# Minibinder variants against a Desulfarculaceae rubredoxin-like domain-containing protein

The target is a rubredoxin-like domain-containing protein from Desulfarculaceae, possibly a single domain of it.

Target sequence: MSQVPQAHLQEAFLQASLSQARLEMFAQQARSRQRPREAELYDALAASLKVHVRRFLMLMRGKLGDIAANLGETRDEMLPGLLQGYAELVAQADQAGRRVDGTALDQSAQVAQRQGELAQALTEGGQEAGPYLVCSICGWLATGSAPERCPVCGAVHEKFQPIA

Starting minibinder: MTPEEIERVKMRLHLGMGAVVRYTPVSKGNPKLWELVDMLHKAETEEEVREVIRKFKEFAKEHGIDFEKIMQ

In silico complex, binder last:
Amino acid sequence: MSQVPQAHLQEAFLQASLSQARLEMFAQQARSRQRPREAELYDALAASLKVHVRRFLMLMRGKLGDIAANLGETRDEMLPGLLQGYAELVAQADQAGRRVDGTALDQSAQVAQRQGELAQALTEGGQEAGPYLVCSICGWLATGSAPERCPVCGAVHEKFQPIA
Amino acid sequence: MTPEEIERVKMRLHLGMGAVVRYTPVSKGNPKLWELVDMLHKAETEEEVREVIRKFKEFAKEHGIDFEKIMQ
């Protein structure tokens, strides 16, 4: 049998994941605009797609392992890949003179570096790192308590949200 | 402006303030820059956002920064 990757499942997973993410934002917008019926539909569609996303990921070989394997993949492949990808996109944005885009991508690169530090800290096993708090503006992750200002984007401590 | 337009403009302005730090000699600790960030986060109306824009343009002028270029 061919060793061909499961391209059909990968494509379905990516499309469902992208759609789910958009529908979650549509639901948040609808709630903020006092449109509860639309928000309800968007939530239901996102929940339905989440079932598909889980199904496709579980069917793809090597994409969901045990706890230790998933932490290793997060630490060694996923987060370094995001960091490198963002850094490449920053260079492209700089060459194109797109200052706002470049800043957004650079902030995401700094956040990816922080994410890697936290994954490494958990792997090293000693210390309870949580609770985690996320800067609602740029995504940087604090542990324990919110700082006075986000070290990446400068947002004040009130912009940090705890992760339950 | 609609609420969505206000939110989008605020996101772009915040990133523009970050671009000042990234692309010019203005330091990350500049207190006037933090004051602008704080004003931006408190702004809720079109009028309030326009005031942030006005002050940010003044800041850019004071520091020899091309506002239109930084916001590209």

All structures and binding changes described here come from computer prediction, and none has been measured in a laboratory.

## The binder's helices and tail

H41L+K69W, made in the starting binder, is favored by the calculation. In the second helix, L41 keeps the histidine's packing against target A155 and K159 and also reaches I137, a nonpolar partner well suited to leucine. In the fourth helix, K69 only grazed target R99, whereas W69 rests against it and forms a backbone hydrogen bond to it. Binder Q72 also gains a hydrogen bond to R99. Either replacement could supply the benefit, and both carry forward into the new parent, the best design so far.

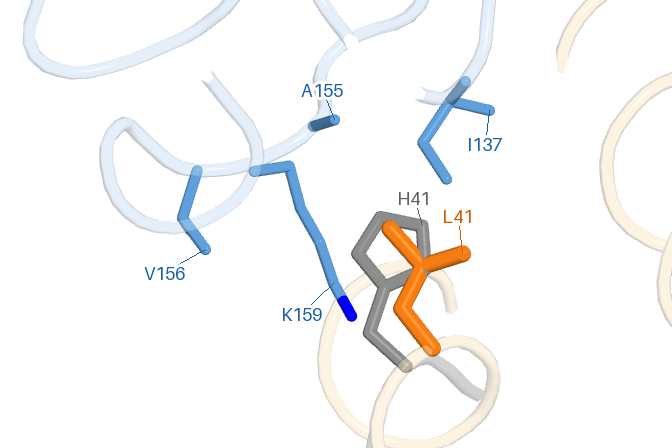
H41L with target I137, A155, V156 and K159, showing the old side chain in gray, the new one in orange and the target's residues in blue. The close-ups each come from a single predicted structure, whose polar contacts are dashed; some don't hold up in repeat predictions, and the text doesn't count them.

The calculation disfavors W34A+L41G. Both replacements strip large side chains from the second helix. W34 lay against target R149 and G154, but alanine scarcely reaches R149. G41 forms a backbone hydrogen bond to target K159 while giving up all of leucine's packing, and binder H14 loses its bond to the target's C153 backbone. Reduced surface contact is a likely cause, and the parent stays.

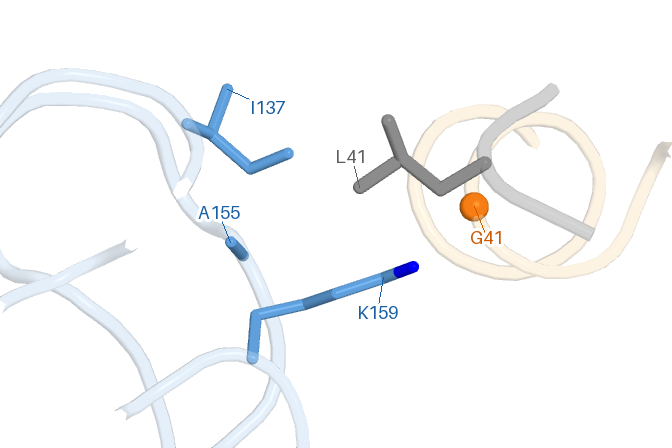
L41G beside target I137, A155 and K159.

R12I+M71R is strongly disfavored and is dropped. Position 12 in the first helix and position 71 near the C terminus only brush target V100, both before and after. Binder Q72 loses its backbone hydrogen bond to V100, but the contacts otherwise do little to explain so large a fall.

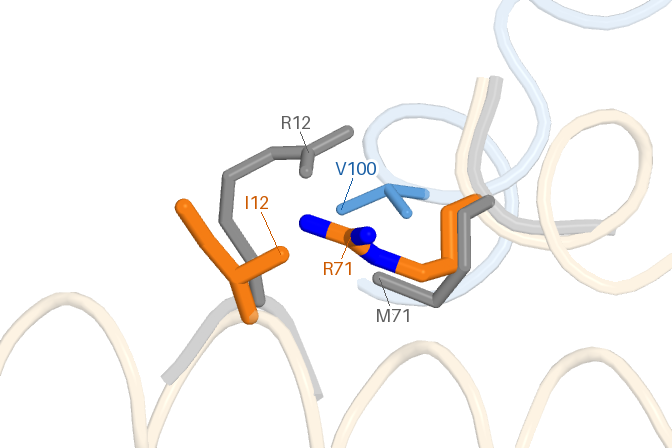
R12I and M71R near target V100.

With L15K+Q72H, the calculation sees essentially no change. In the first helix, L15 sat against target V100, T103 and A104. Lysine keeps A104 and trades the others for packing and a hydrogen bond with Q107. At the tail, H72 retains the backbone bonds to target R99 and V100 but loses the additional bond to R99, while binder A19 settles against that arginine. Gains and losses may cancel, and the parent is kept.

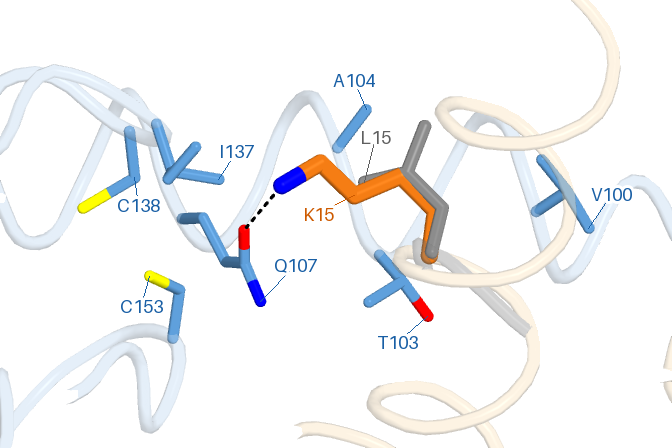
L15K among target V100, T103, A104, Q107, I137, C138 and C153.

H14R+W69E comes out disfavored. In the first helix, H14 touched target I137 and C153 and hydrogen-bonded to the C153 backbone, whereas arginine keeps only I137. E69 forms a salt bridge with target R99, but position 69 loses its backbone bond there, and binder Q72 loses its additional bond to R99. The new charge pair apparently cannot make up for these losses, so neither replacement is retained.

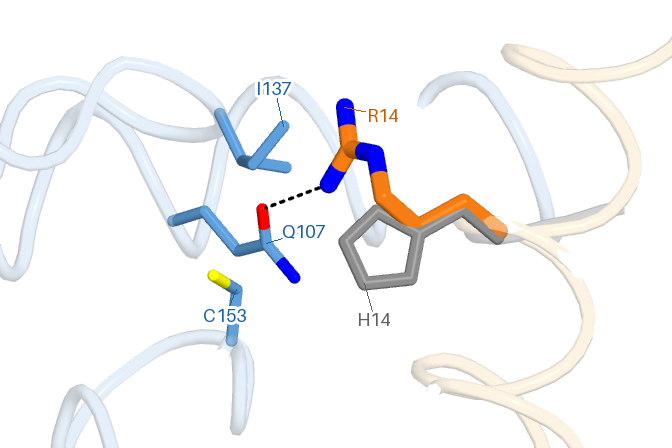
H14R with target Q107, I137 and C153.

## The first helix and its neighbors

The calculation strongly disfavors R22I+W69V, and the parent stands. R22, on the binder's first helix, formed salt bridges with target D94 and D106, which isoleucine cannot do. Valine also offers target R99 much less surface than W69 did. The variant has no reliable predicted placement, so its contacts cannot be read, though leaving two aspartates without their partner is a plausible cost.

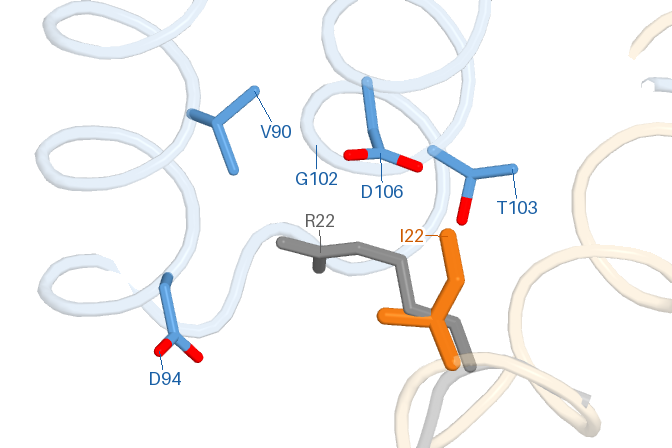
R22I with target V90, D94, G102, T103 and D106.

R12Y+A19K is also strongly disfavored and is set aside. In the parent, binder R12 grazes target V100, and A19 lies just within reach of target R99 and T103. The prediction cannot place this variant with confidence. A long, positive lysine at 19 might crowd the interface or repel R99, but no modelled contact confirms this.

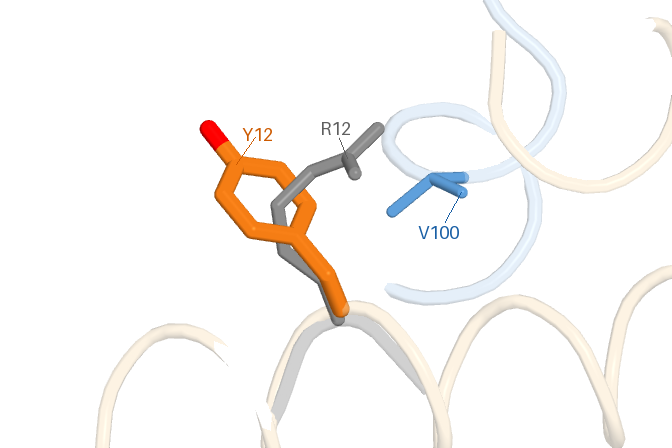
R12Y near target V100, with the variant laid onto the parent's pose.

For R12Y+W34K, the calculation again favors the parent. Y12 now packs against target V100, and binder L41 gains a backbone hydrogen bond to target K159. K34 still lies against target R149, but loses tryptophan's contact with G154 and brings a like charge close to the arginine. Which replacement costs more is unresolved. Since Y12 appears in both variants, the larger fall in the previous one probably involves A19K.

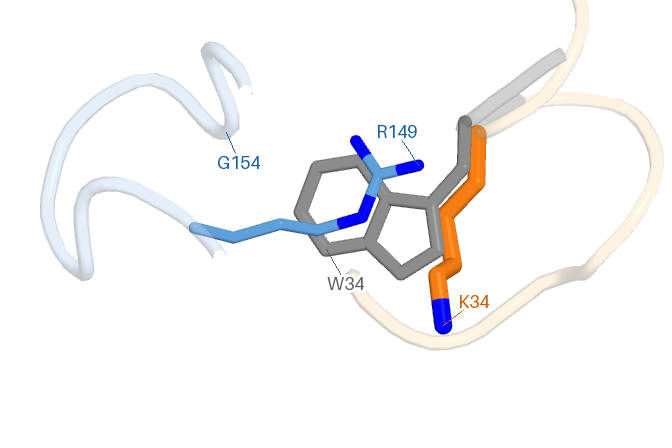
W34K beside target R149 and G154.

## The chain ends and the central face

E4K+Q72V is disfavored by the calculation. Near the binder's N terminus, E4 hydrogen-bonded to target Q29 and formed a salt bridge with R33. Lysine reverses the charge and hardly contacts either. At the other end, V72 leans on target R98 but loses all of glutamine's hydrogen bonds to R99 and V100. Both ends shed polar attachments, so either could be responsible, and the parent remains.

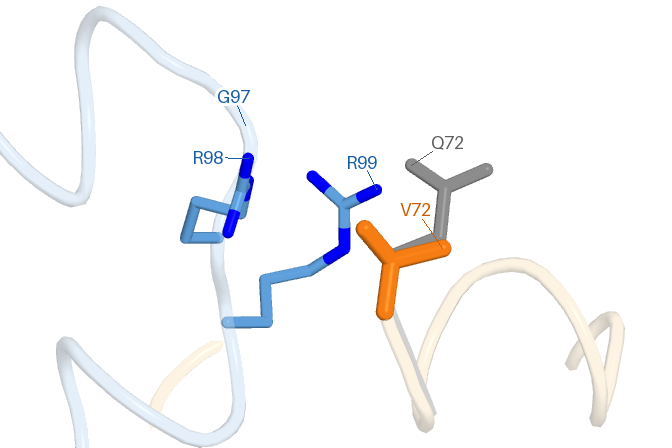
Q72V with target G97, R98 and R99.

The calculation favors H14M+Y23F, which becomes the parent. Flexible, nonpolar M14 keeps the packing on target I137 and C153 without histidine's hydrogen bond. Farther along the first helix, F23 still rests on target D94 and R99, but lacks the hydroxyl that bonded to D94. Its binder neighbor R22 gains hydrogen bonds to target T103 and the G102 backbone, along with packing on T103. A better-seated R22 may explain the gain, and neither lost hydrogen bond seems essential.

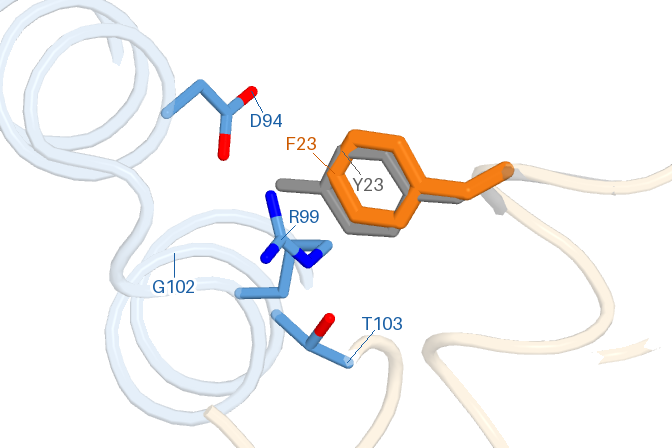
Y23F with target D94, R99, G102 and T103.

L15F+D38N is disfavored and does not carry forward. F15 keeps leucine's contacts with target V100, T103 and A104 and adds Q107, but binder M14 loses its packing on target C153. In the second helix, neutral N38 gives up the aspartate's salt bridge to target R149 and only skims R149 and V156. The missing charge pair, or displacement by the larger ring, could outweigh the added contact.

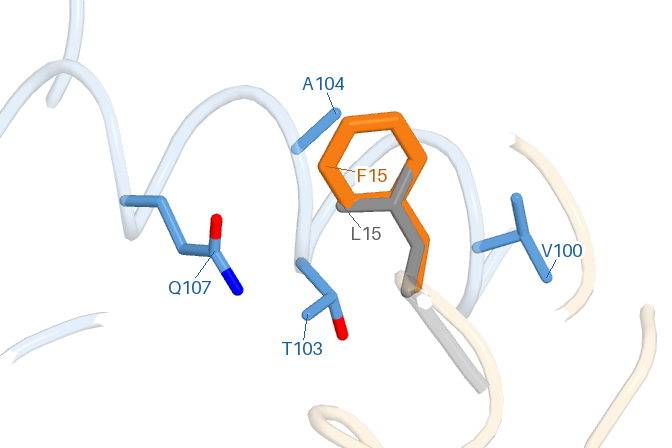
L15F among target V100, T103, A104 and Q107.

E4D+M17F+W34R+Q72N is favored by the calculation, and all four replacements enter the parent. The shorter D4 keeps the salt bridge to target R33 and moves its hydrogen bond from Q29 to S32. Binder T2 now packs on R33, and E5 forms another salt bridge with it. N72 preserves the backbone bonds to target R99 and V100 and exchanges the additional R99 bond for one to the G97 backbone. Binder L41 gains a backbone bond to target K159.

Position 17, in the first helix, has no persistent target contact as either residue. R34 packs on target R149 despite their like charges and loses G154, much as K34 did, so a positive charge here is not prohibitive. The richer contacts at the N terminus may drive the gain, but no replacement is isolated.

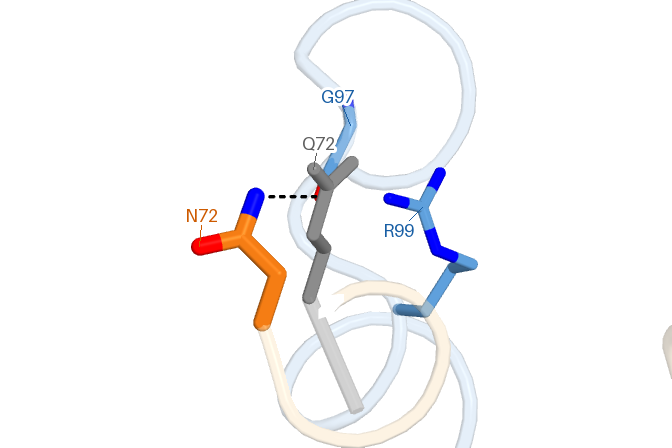
Q72N beside target G97 and R99.

A19G+I70M is disfavored relative to this parent, which is kept. G19 loses alanine's faint contact with target R99 and still grazes T103. In the fourth helix, M70 brushes target R99 and V100 just as isoleucine did. Binder R12 and M71 gain packing on V100, but T2 and E5 let go of target R33, and D4 switches its hydrogen bond from S32 to Q29. Glycine may loosen the first helix, though the local contacts give no clear cause.

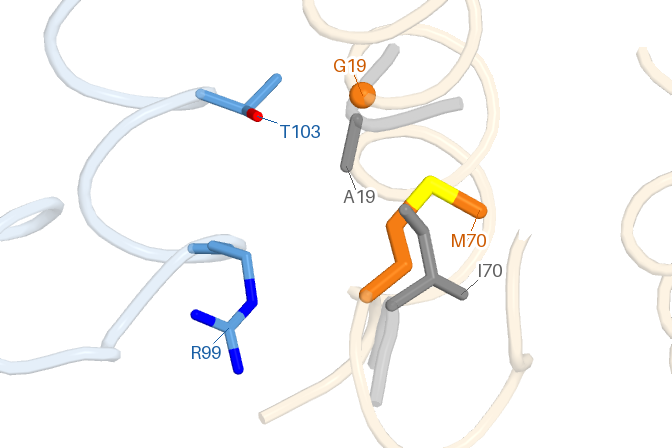
I70M and A19G near target R99 and T103.

The calculation comes down strongly against T2D+W69D+I70D+N72Y, and it is discarded. None of the four new residues holds a steady target contact. Position 2 leaves target R33, and the binder's C-terminal segment loses its packing and hydrogen bonds along target G97, R99 and V100. Binder A19 gains packing on target T103, but the E5 bridge to R33, the F23 contact with D94 and the L41 bond to K159 disappear. Acidic residues near a target arginine do not, it seems, substitute for a well-fitted tail.

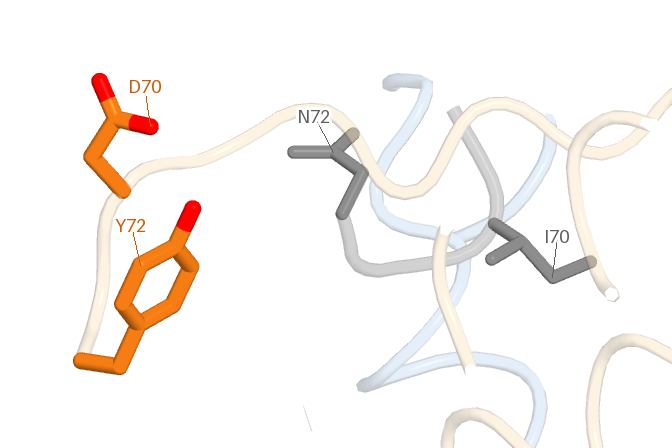
N72Y and I70D, with the parent binder laid onto the variant's pose and no target residue close enough to draw.

## The packing surfaces and charged contacts

R12L+L15A is strongly disfavored, leaving the parent in place. L12, like arginine, only skirts target V100. A15 keeps V100 but is too short to reach target T103 and A104. Binder D4 gains contacts with target Q29 and M71 with V100, while T2 loses R33, F23 loses D94 and L41 loses its bond to K159. A gap at position 15 is a reasonable explanation, but every variant that replaces R12 is also disfavored, so that replacement may share the cost.

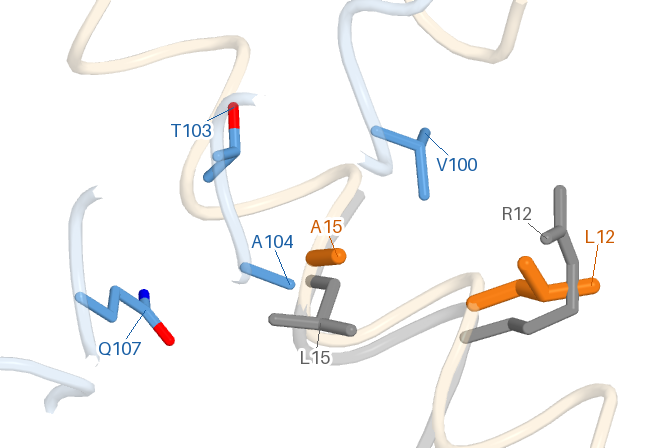
L15A and R12L with target V100, T103, A104 and Q107.

The calculation disfavors K28L+L41I, and neither replacement is kept. In the loop after the first helix, K28 hydrogen-bonded to the target's P151 backbone, whereas leucine packs on C153 and G154. I41 retains target A155 and K159 as packing partners but loses I137 and the backbone bond to K159, perhaps because it branches closer to the main chain. Binder P3 gains contact with target R33 as T2 and E5 lose theirs, and D4 shifts from S32 to Q29.

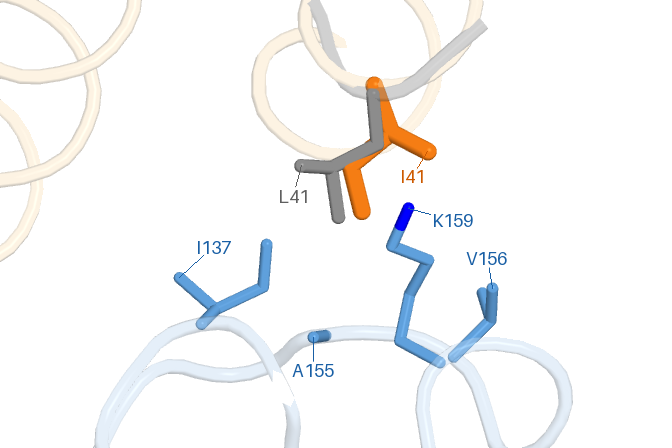
L41I beside target I137, A155, V156 and K159.

D4K+E5D+R22Y+R34T is strongly disfavored by the calculation and is not adopted. It reverses one of the binder's charges facing target R33, shortens the other, and puts a small threonine opposite target R149. Tyrosine also cannot reproduce R22's salt bridges to target D94 and D106. No trustworthy bound arrangement emerges, as in the other variant lacking R22, which suggests that this arginine matters without isolating it.

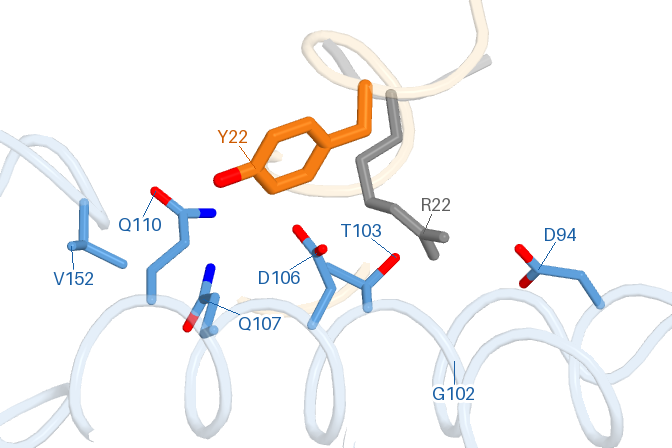
R22Y with target D94, G102, T103, D106, Q107, Q110 and V152, the variant being laid onto the parent's pose.

## The whole interface

The best design carries E4D+H14M+M17F+Y23F+W34R+H41L+K69W+Q72N. The calculation strongly favors it over the starting binder, and its interface is predicted with confidence.

Final sequence: MTPDEIERVKMRLMLGFGAVVRFTPVSKGNPKLRELVDMLLKAETEEEVREVIRKFKEFAKEHGIDFEWIMN

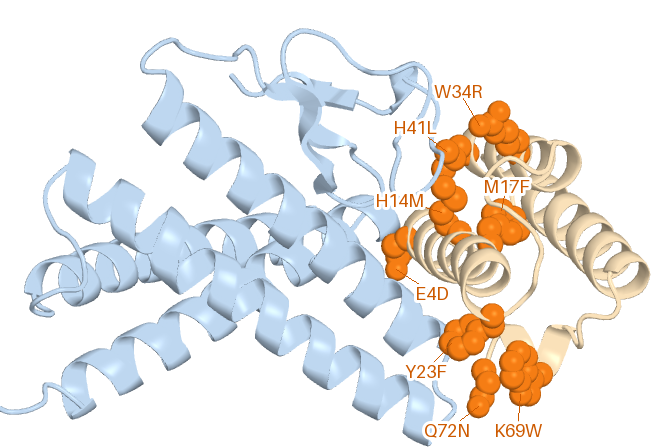
The final complex, with the target in pale blue, the binder in pale orange and the side chains that differ from the start as orange spheres.

Because the replacements come in groups, the preferences at single positions are inferences. The predictions favor complementary charges at three sites: binder arginine 22 between target D94 and D106, acidic residues at 4 and 5 facing target R33, and aspartate 38 facing target R149.

For packing, they favor methionine at binder position 14 against target I137 and C153, leucine at 15 against V100, T103 and A104, phenylalanine at 23 against D94 and R99, and leucine at 41 against I137, A155 and K159. Lysine also appears tolerable at 15, where it reaches target Q107. The C-terminal segment does best with tryptophan at 69 lying on target R99 and a polar residue at 72, such as asparagine, bonding to the target backbone at G97, R99 and V100.

The predictions argue against removing or reversing the paired charges, trimming the side chains at 15 or 41, and putting acidic residues at 69 and 70. They also favor leaving binder R12, A19 and K28 in place, even though the first two make little direct contact with the target.